Side-chain swaps in a minibinder against an ApeI dehydratase-like protein

The target is an ApeI dehydratase-like domain-containing protein from Gilvimarinus.

Target sequence: MIALPPSIEYLDVSHERLLCEFDLQADHPCFSGHFDDLPVLAGVVQIAWVYQLARRHFNGSLIFSGLKSNKFQQLVRPPVRLRLQLDYQAEKGLIKFTYQSARGVTAKGAIAVQRHSVD

Starting binder sequence: MRERVRRFFEEFRPLAVALFRFYYEGEPKLPREEAIERVAEQFAGPPEVRPELYRLYLELVREAV

All structures and changes in binding described here are a computational model's predictions, not experimental observations.

(1) F8→L, in the binder's first helix, is predicted to be deleterious relative to the starting design, which remains the reference. The phenylalanine rests against target G33, A42 and V45, whereas leucine only grazes target I2. Binder R4 and Y57 also lose their contacts with the target's S32–D36 loop. Leucine is hydrophobic, but apparently cannot fill the ring's space.

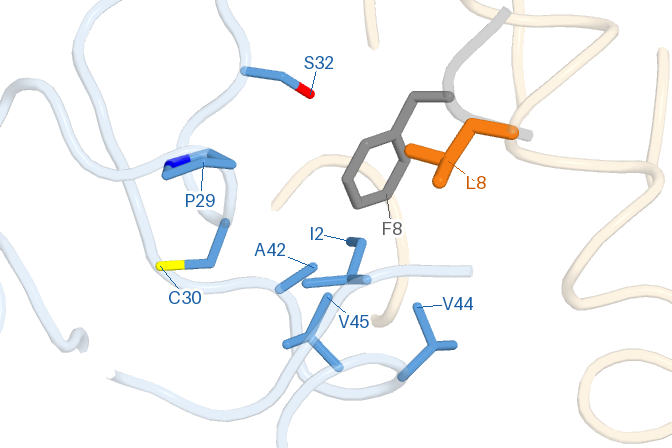
F8→L, with the old side chain in gray, the new one in orange and target residues, including I2, A42 and V45, in blue. Only one of the repeated predictions is pictured each time, with dashes for its possible hydrogen bonds; some don't hold up in repeat predictions, and the text doesn't count them.

(2) L15→V, further along that helix, is neutral in the prediction and is not kept. The shorter valine holds on to target V44 and I47 but no longer reaches F64. Binder F22 gains contacts with target S69 and N70, while binder R4 and Q42 lose polar interactions, so gains and losses may cancel.

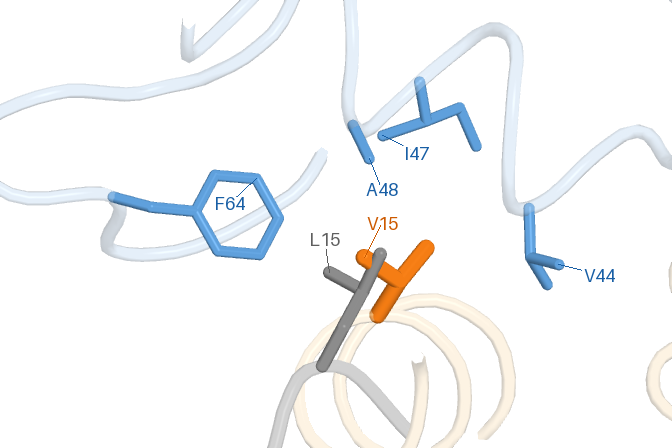
L15→V beside target V44, I47, A48 and F64.

(3) Q42→E, in the second helix, comes out behind in the prediction. Both residues form backbone hydrogen bonds with target G43 and V44, hydrogen-bond to N70 and lie against F72. Binder F8 loses target A42, but contacts otherwise explain little. A negative charge may be costly in these largely nonpolar surroundings.

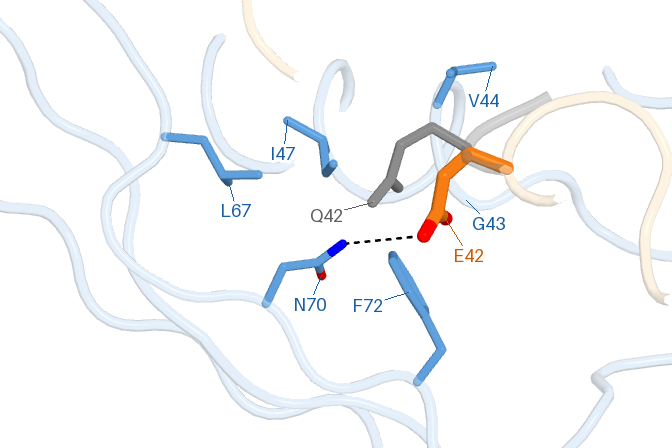
Q42→E with target G43, V44, N70 and F72.

(4) F8→M is predicted to be deleterious. Methionine keeps the contact with target G33 but gives up A42 and V45, and binder F43 and Y57 lose their hydrogen bonds to the target's H34 and G33. A flexible chain seems a poor substitute for a broad, rigid ring.

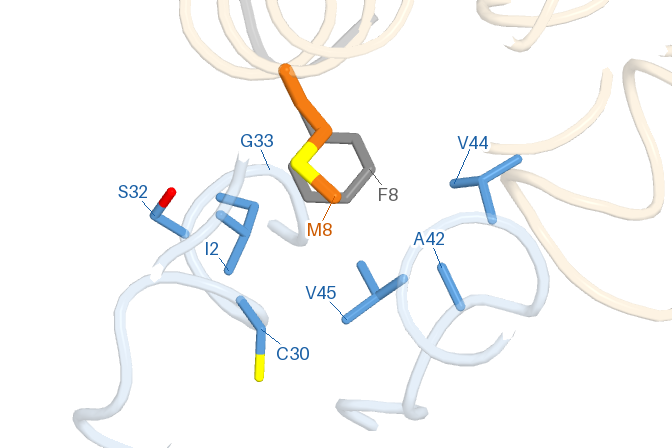
F8→M near target G33, A42 and V45.

(5) With F8→A, the variant falls far behind in the prediction. Alanine makes no lasting contact with the target, binder R4 lets go of target S32 and D36, and binder Q42 loses its hydrogen bond to N70. Removing the ring probably leaves a gap that loosens neighbouring interactions.

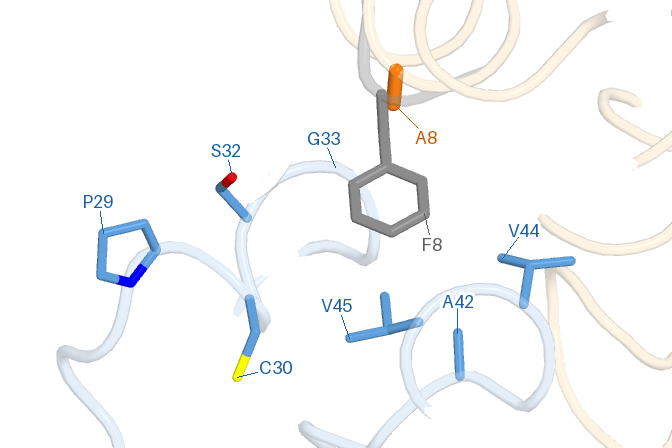
F8→A with target S32, G33, A42 and V45.

(6) Q42→L is predicted to be strongly beneficial, and this variant becomes the reference. Leucine preserves the backbone hydrogen bonds to target G43 and V44 and the contact with F72, while trading the N70 hydrogen bond for packing against I47 and L67. Burying a hydrocarbon among these hydrophobic residues is the likely gain. Binder R4 also picks up hydrogen bonds to the backbone of target S32 and H34.

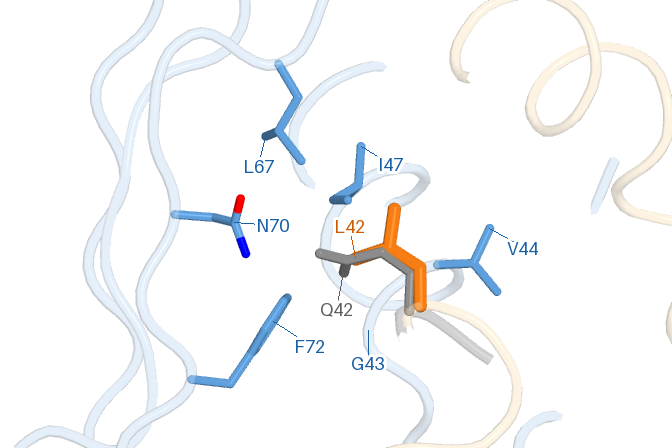
Q42→L among target V44, I47, L67, N70 and F72.

(7) F43→T, the next position in the second helix, carries a large predicted penalty against the new reference. Threonine retains both the backbone hydrogen bond to target H34 and the contact with V44, so the contacts do not account for the drop. The ring may supply bulk that supports the binder's own fold.

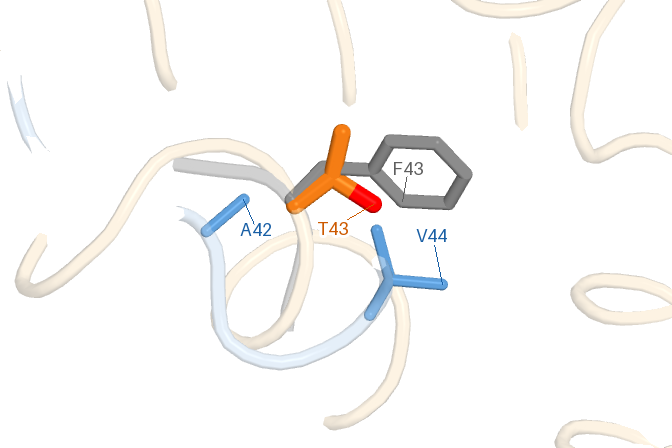
F43→T beside target A42 and V44.

(8) L15→V, now made alongside L42, comes out far behind in the prediction. In this reference, leucine spans target V44, A48 and F64, but valine touches only F64. The same swap was neutral in variant 2, where valine kept V44 and I47. Tolerance of a shorter side chain thus seems to depend on how the surrounding interface settles.

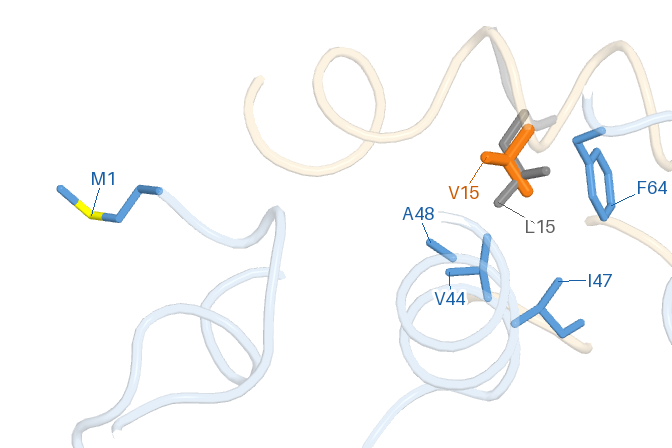
L15→V with target V44, I47, A48 and F64.

(9) L15→A is predicted to be strongly deleterious. Alanine loses target A48 and F64 and only brushes V44. With L42 present, position 15 appears to need leucine's reach to cover this hydrophobic patch.

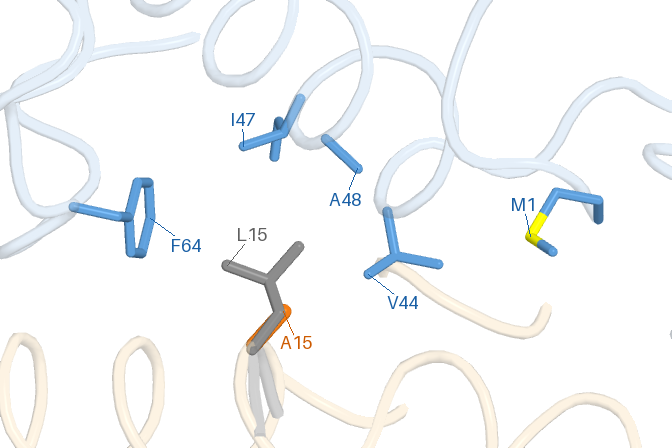
L15→A facing target V44, A48 and F64.

(10) R4→K, near the start of the first helix, makes no appreciable predicted difference, and arginine stays. Lysine gives up the hydrogen bonds to the backbone of target S32 and H34, but lies against S32 and keeps the salt bridge to D36. The positive charge may matter more than those bonds.

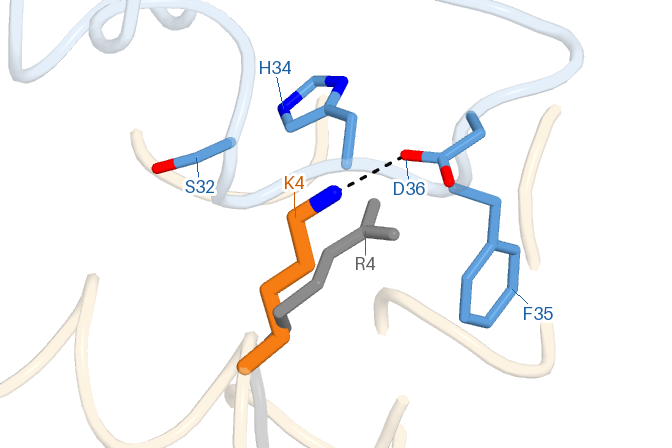
R4→K alongside target S32, H34 and D36.

(11) F8→N comes out behind in the prediction. In this reference the ring contacts target I2, G33 and V45, of which asparagine retains only G33. Binder L42 also shifts, gaining packing on target G43 and V44 but losing L67. A small polar amide probably suits this nonpolar site poorly.

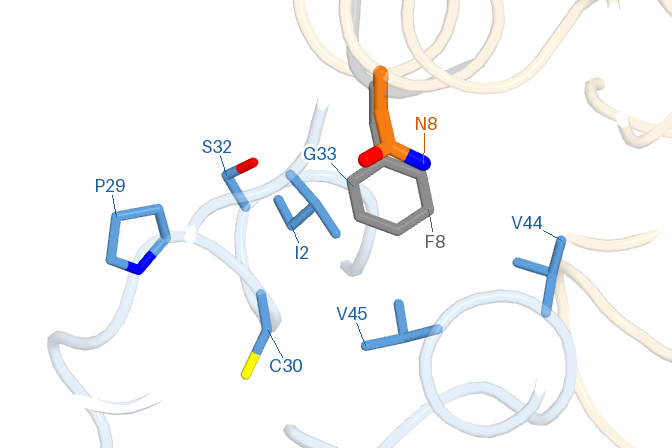
F8→N with target I2, G33 and V45.

(12) For L19→M, in the first helix, the predicted effect is deleterious. Methionine keeps target F64 but exchanges L67 for I47, and binder M1 and R4 lose contacts with target F35 and H34. Branched leucine may fit better against the target's strand, although the contacts give no decisive explanation.

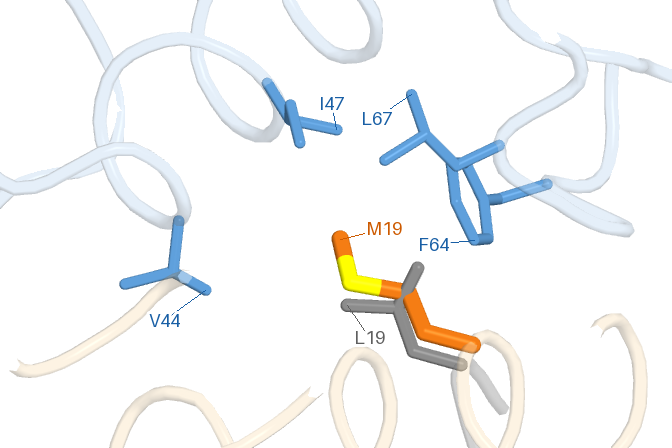
L19→M near target I47, F64 and L67.

(13) F22→Y, late in the first helix, is predicted to be neutral and is not adopted. Tyrosine lies on target G66 and L67 as phenylalanine does, and extends to K68, while binder R4 loses its hydrogen bonds to the target backbone. The added hydroxyl finds no hydrogen-bond partner on the target, which may be why it adds nothing.

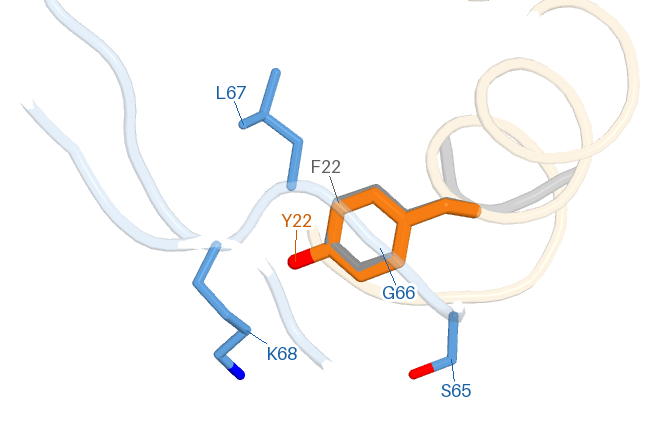
F22→Y along target G66, L67 and K68.

(14) E11→Y, in the first helix, leaves the prediction essentially level, so glutamate stays. Glutamate only skims target M1 and I2, whereas tyrosine rests on I2 and hydrogen-bonds to the backbone of A3. This end of the target chain may be too mobile for extra contacts to pay off.

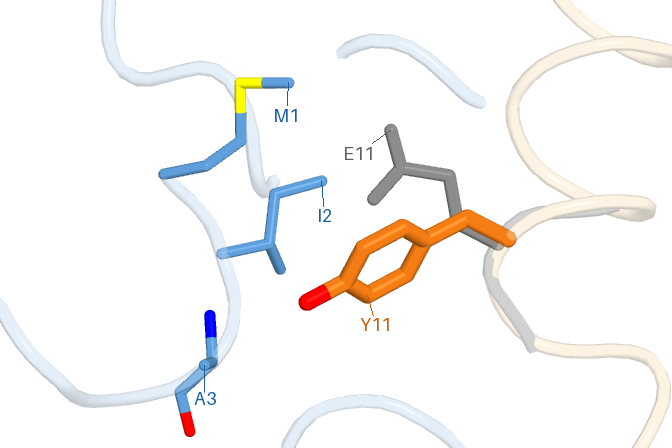
E11→Y beside target M1, I2 and A3.

(15) F12→Y, also in the first helix, is neutral in the prediction and is not carried forward. Tyrosine preserves the packing against target I2, V44, V45 and A48, adding contact with M1 and a hydrogen bond to the I2 backbone. The shared ring probably does most of the work.

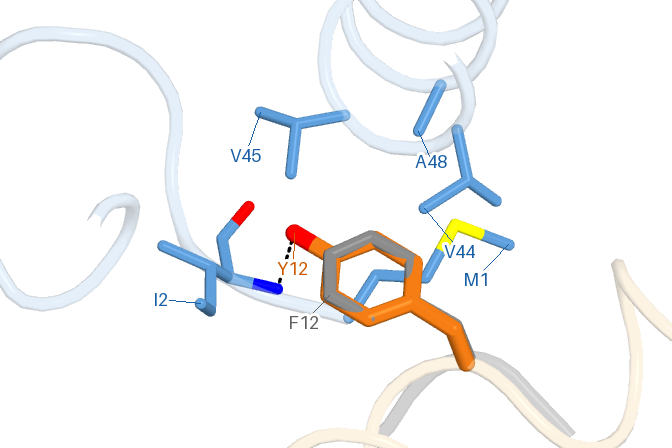
F12→Y with target M1, I2, V44, V45 and A48.

(16) F12→V is predicted to be deleterious. Valine reaches target I2 but leaves V44, V45 and A48 behind. Taken with the tolerated tyrosine, this suggests that position 12 needs a side chain large enough to lie across the target's helix.

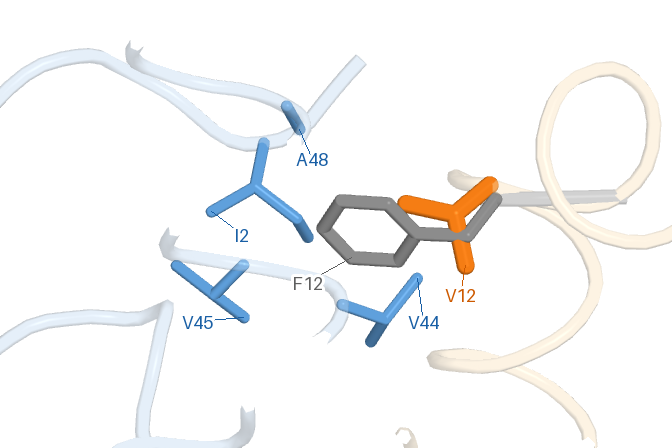
F12→V facing target I2, V44, V45 and A48.

(17) F43→Q puts the variant far behind in the prediction. Like threonine, glutamine keeps the backbone hydrogen bond to target H34 and the contact with V44. Binder R4 loses its hydrogen bonds to the target backbone, but that also happened in neutral variants. The cause may instead be the loss of hydrophobic bulk, common to both swaps at position 43.

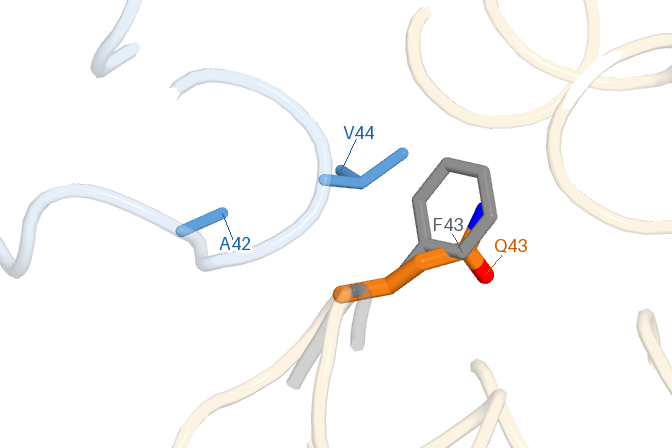
F43→Q next to target A42 and V44.

(18) L53→Y, in the third helix, comes out behind in the prediction. Leucine sits against target H34 and F35; tyrosine keeps F35 and hydrogen-bonds to the D36 backbone, but leaves H34. Although other binder residues gain packing on this loop, binder R4 and R50 lose their hydrogen bonds to H34. The larger ring may disturb that polar network.

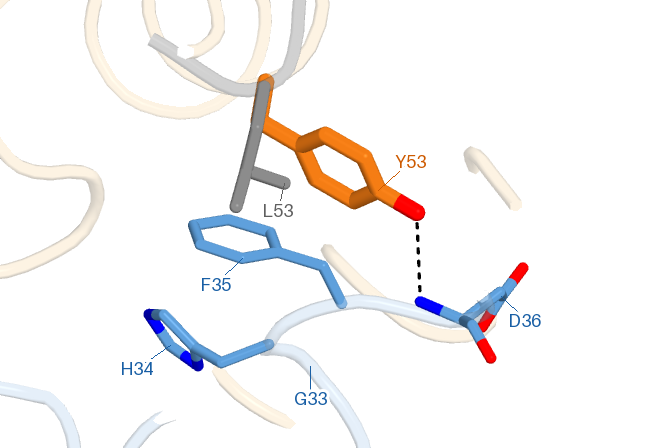
L53→Y with target H34, F35 and D36.

(19) F22→W is predicted to be beneficial and becomes the reference. Tryptophan covers target G66, L67 and K68 and hydrogen-bonds to the L67 backbone, presumably through its indole NH. Binder E27, in a loop, also forms a salt bridge with target K68. Since tyrosine reached K68 without benefit, the new polar interactions are the likelier source of the gain.

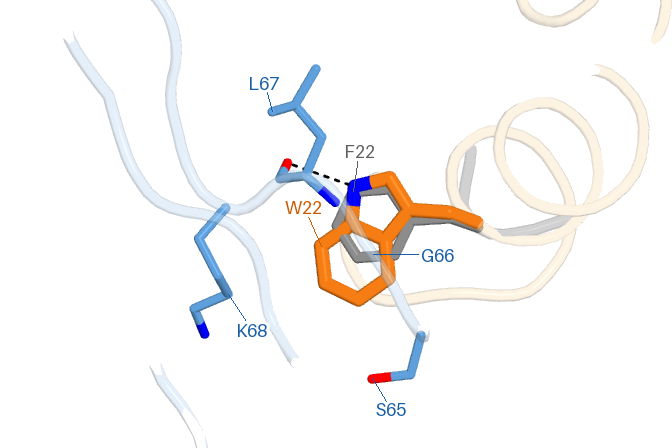
F22→W along target G66, L67 and K68.

The best design overall carries Q42→L and F22→W. It comes out far ahead of the starting design in the prediction, and its interface is modelled with confidence.

Final binder sequence: MRERVRRFFEEFRPLAVALFRWYYEGEPKLPREEAIERVAELFAGPPEVRPELYRLYLELVREAV

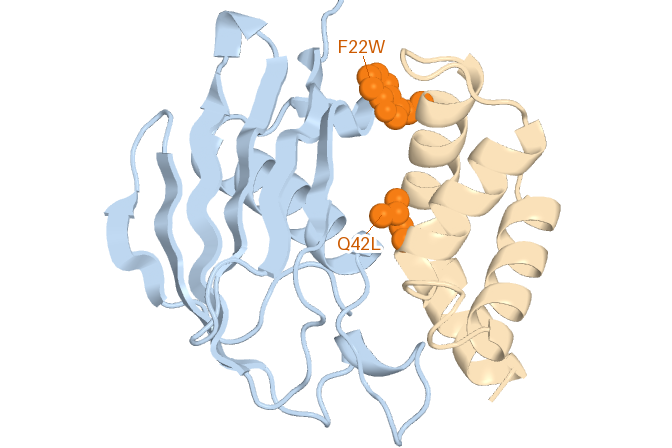
The whole final complex, with the target in pale blue, the binder in pale orange and the side chains that differ from the start as orange spheres.

The predictions favor a binder that covers the target's V44–A48 helix and the adjacent strands with large nonpolar side chains. Binder position 8 does best with phenylalanine over target G33 and V45, position 12 with phenylalanine or tyrosine, and positions 15 and 19 with leucine near target F64. Position 42 favors leucine against target I47 and F72, with its backbone bonded to G43 and V44. Position 43 favors phenylalanine, for reasons its target contacts do not reveal.

Around this core, the predictions favor tryptophan at binder position 22, where it can hydrogen-bond to the target's L67 backbone and binder E27 pairs with K68. At the target's H34 loop, they accept arginine or lysine at position 4, opposite D36, and prefer leucine to tyrosine at 53, with binder R50 bonded to H34. They argue against shrinking the core side chains, placing a negative charge at 42 or putting polar residues at 8 or 43. Extra contacts with the target's N-terminus bring no predicted benefit.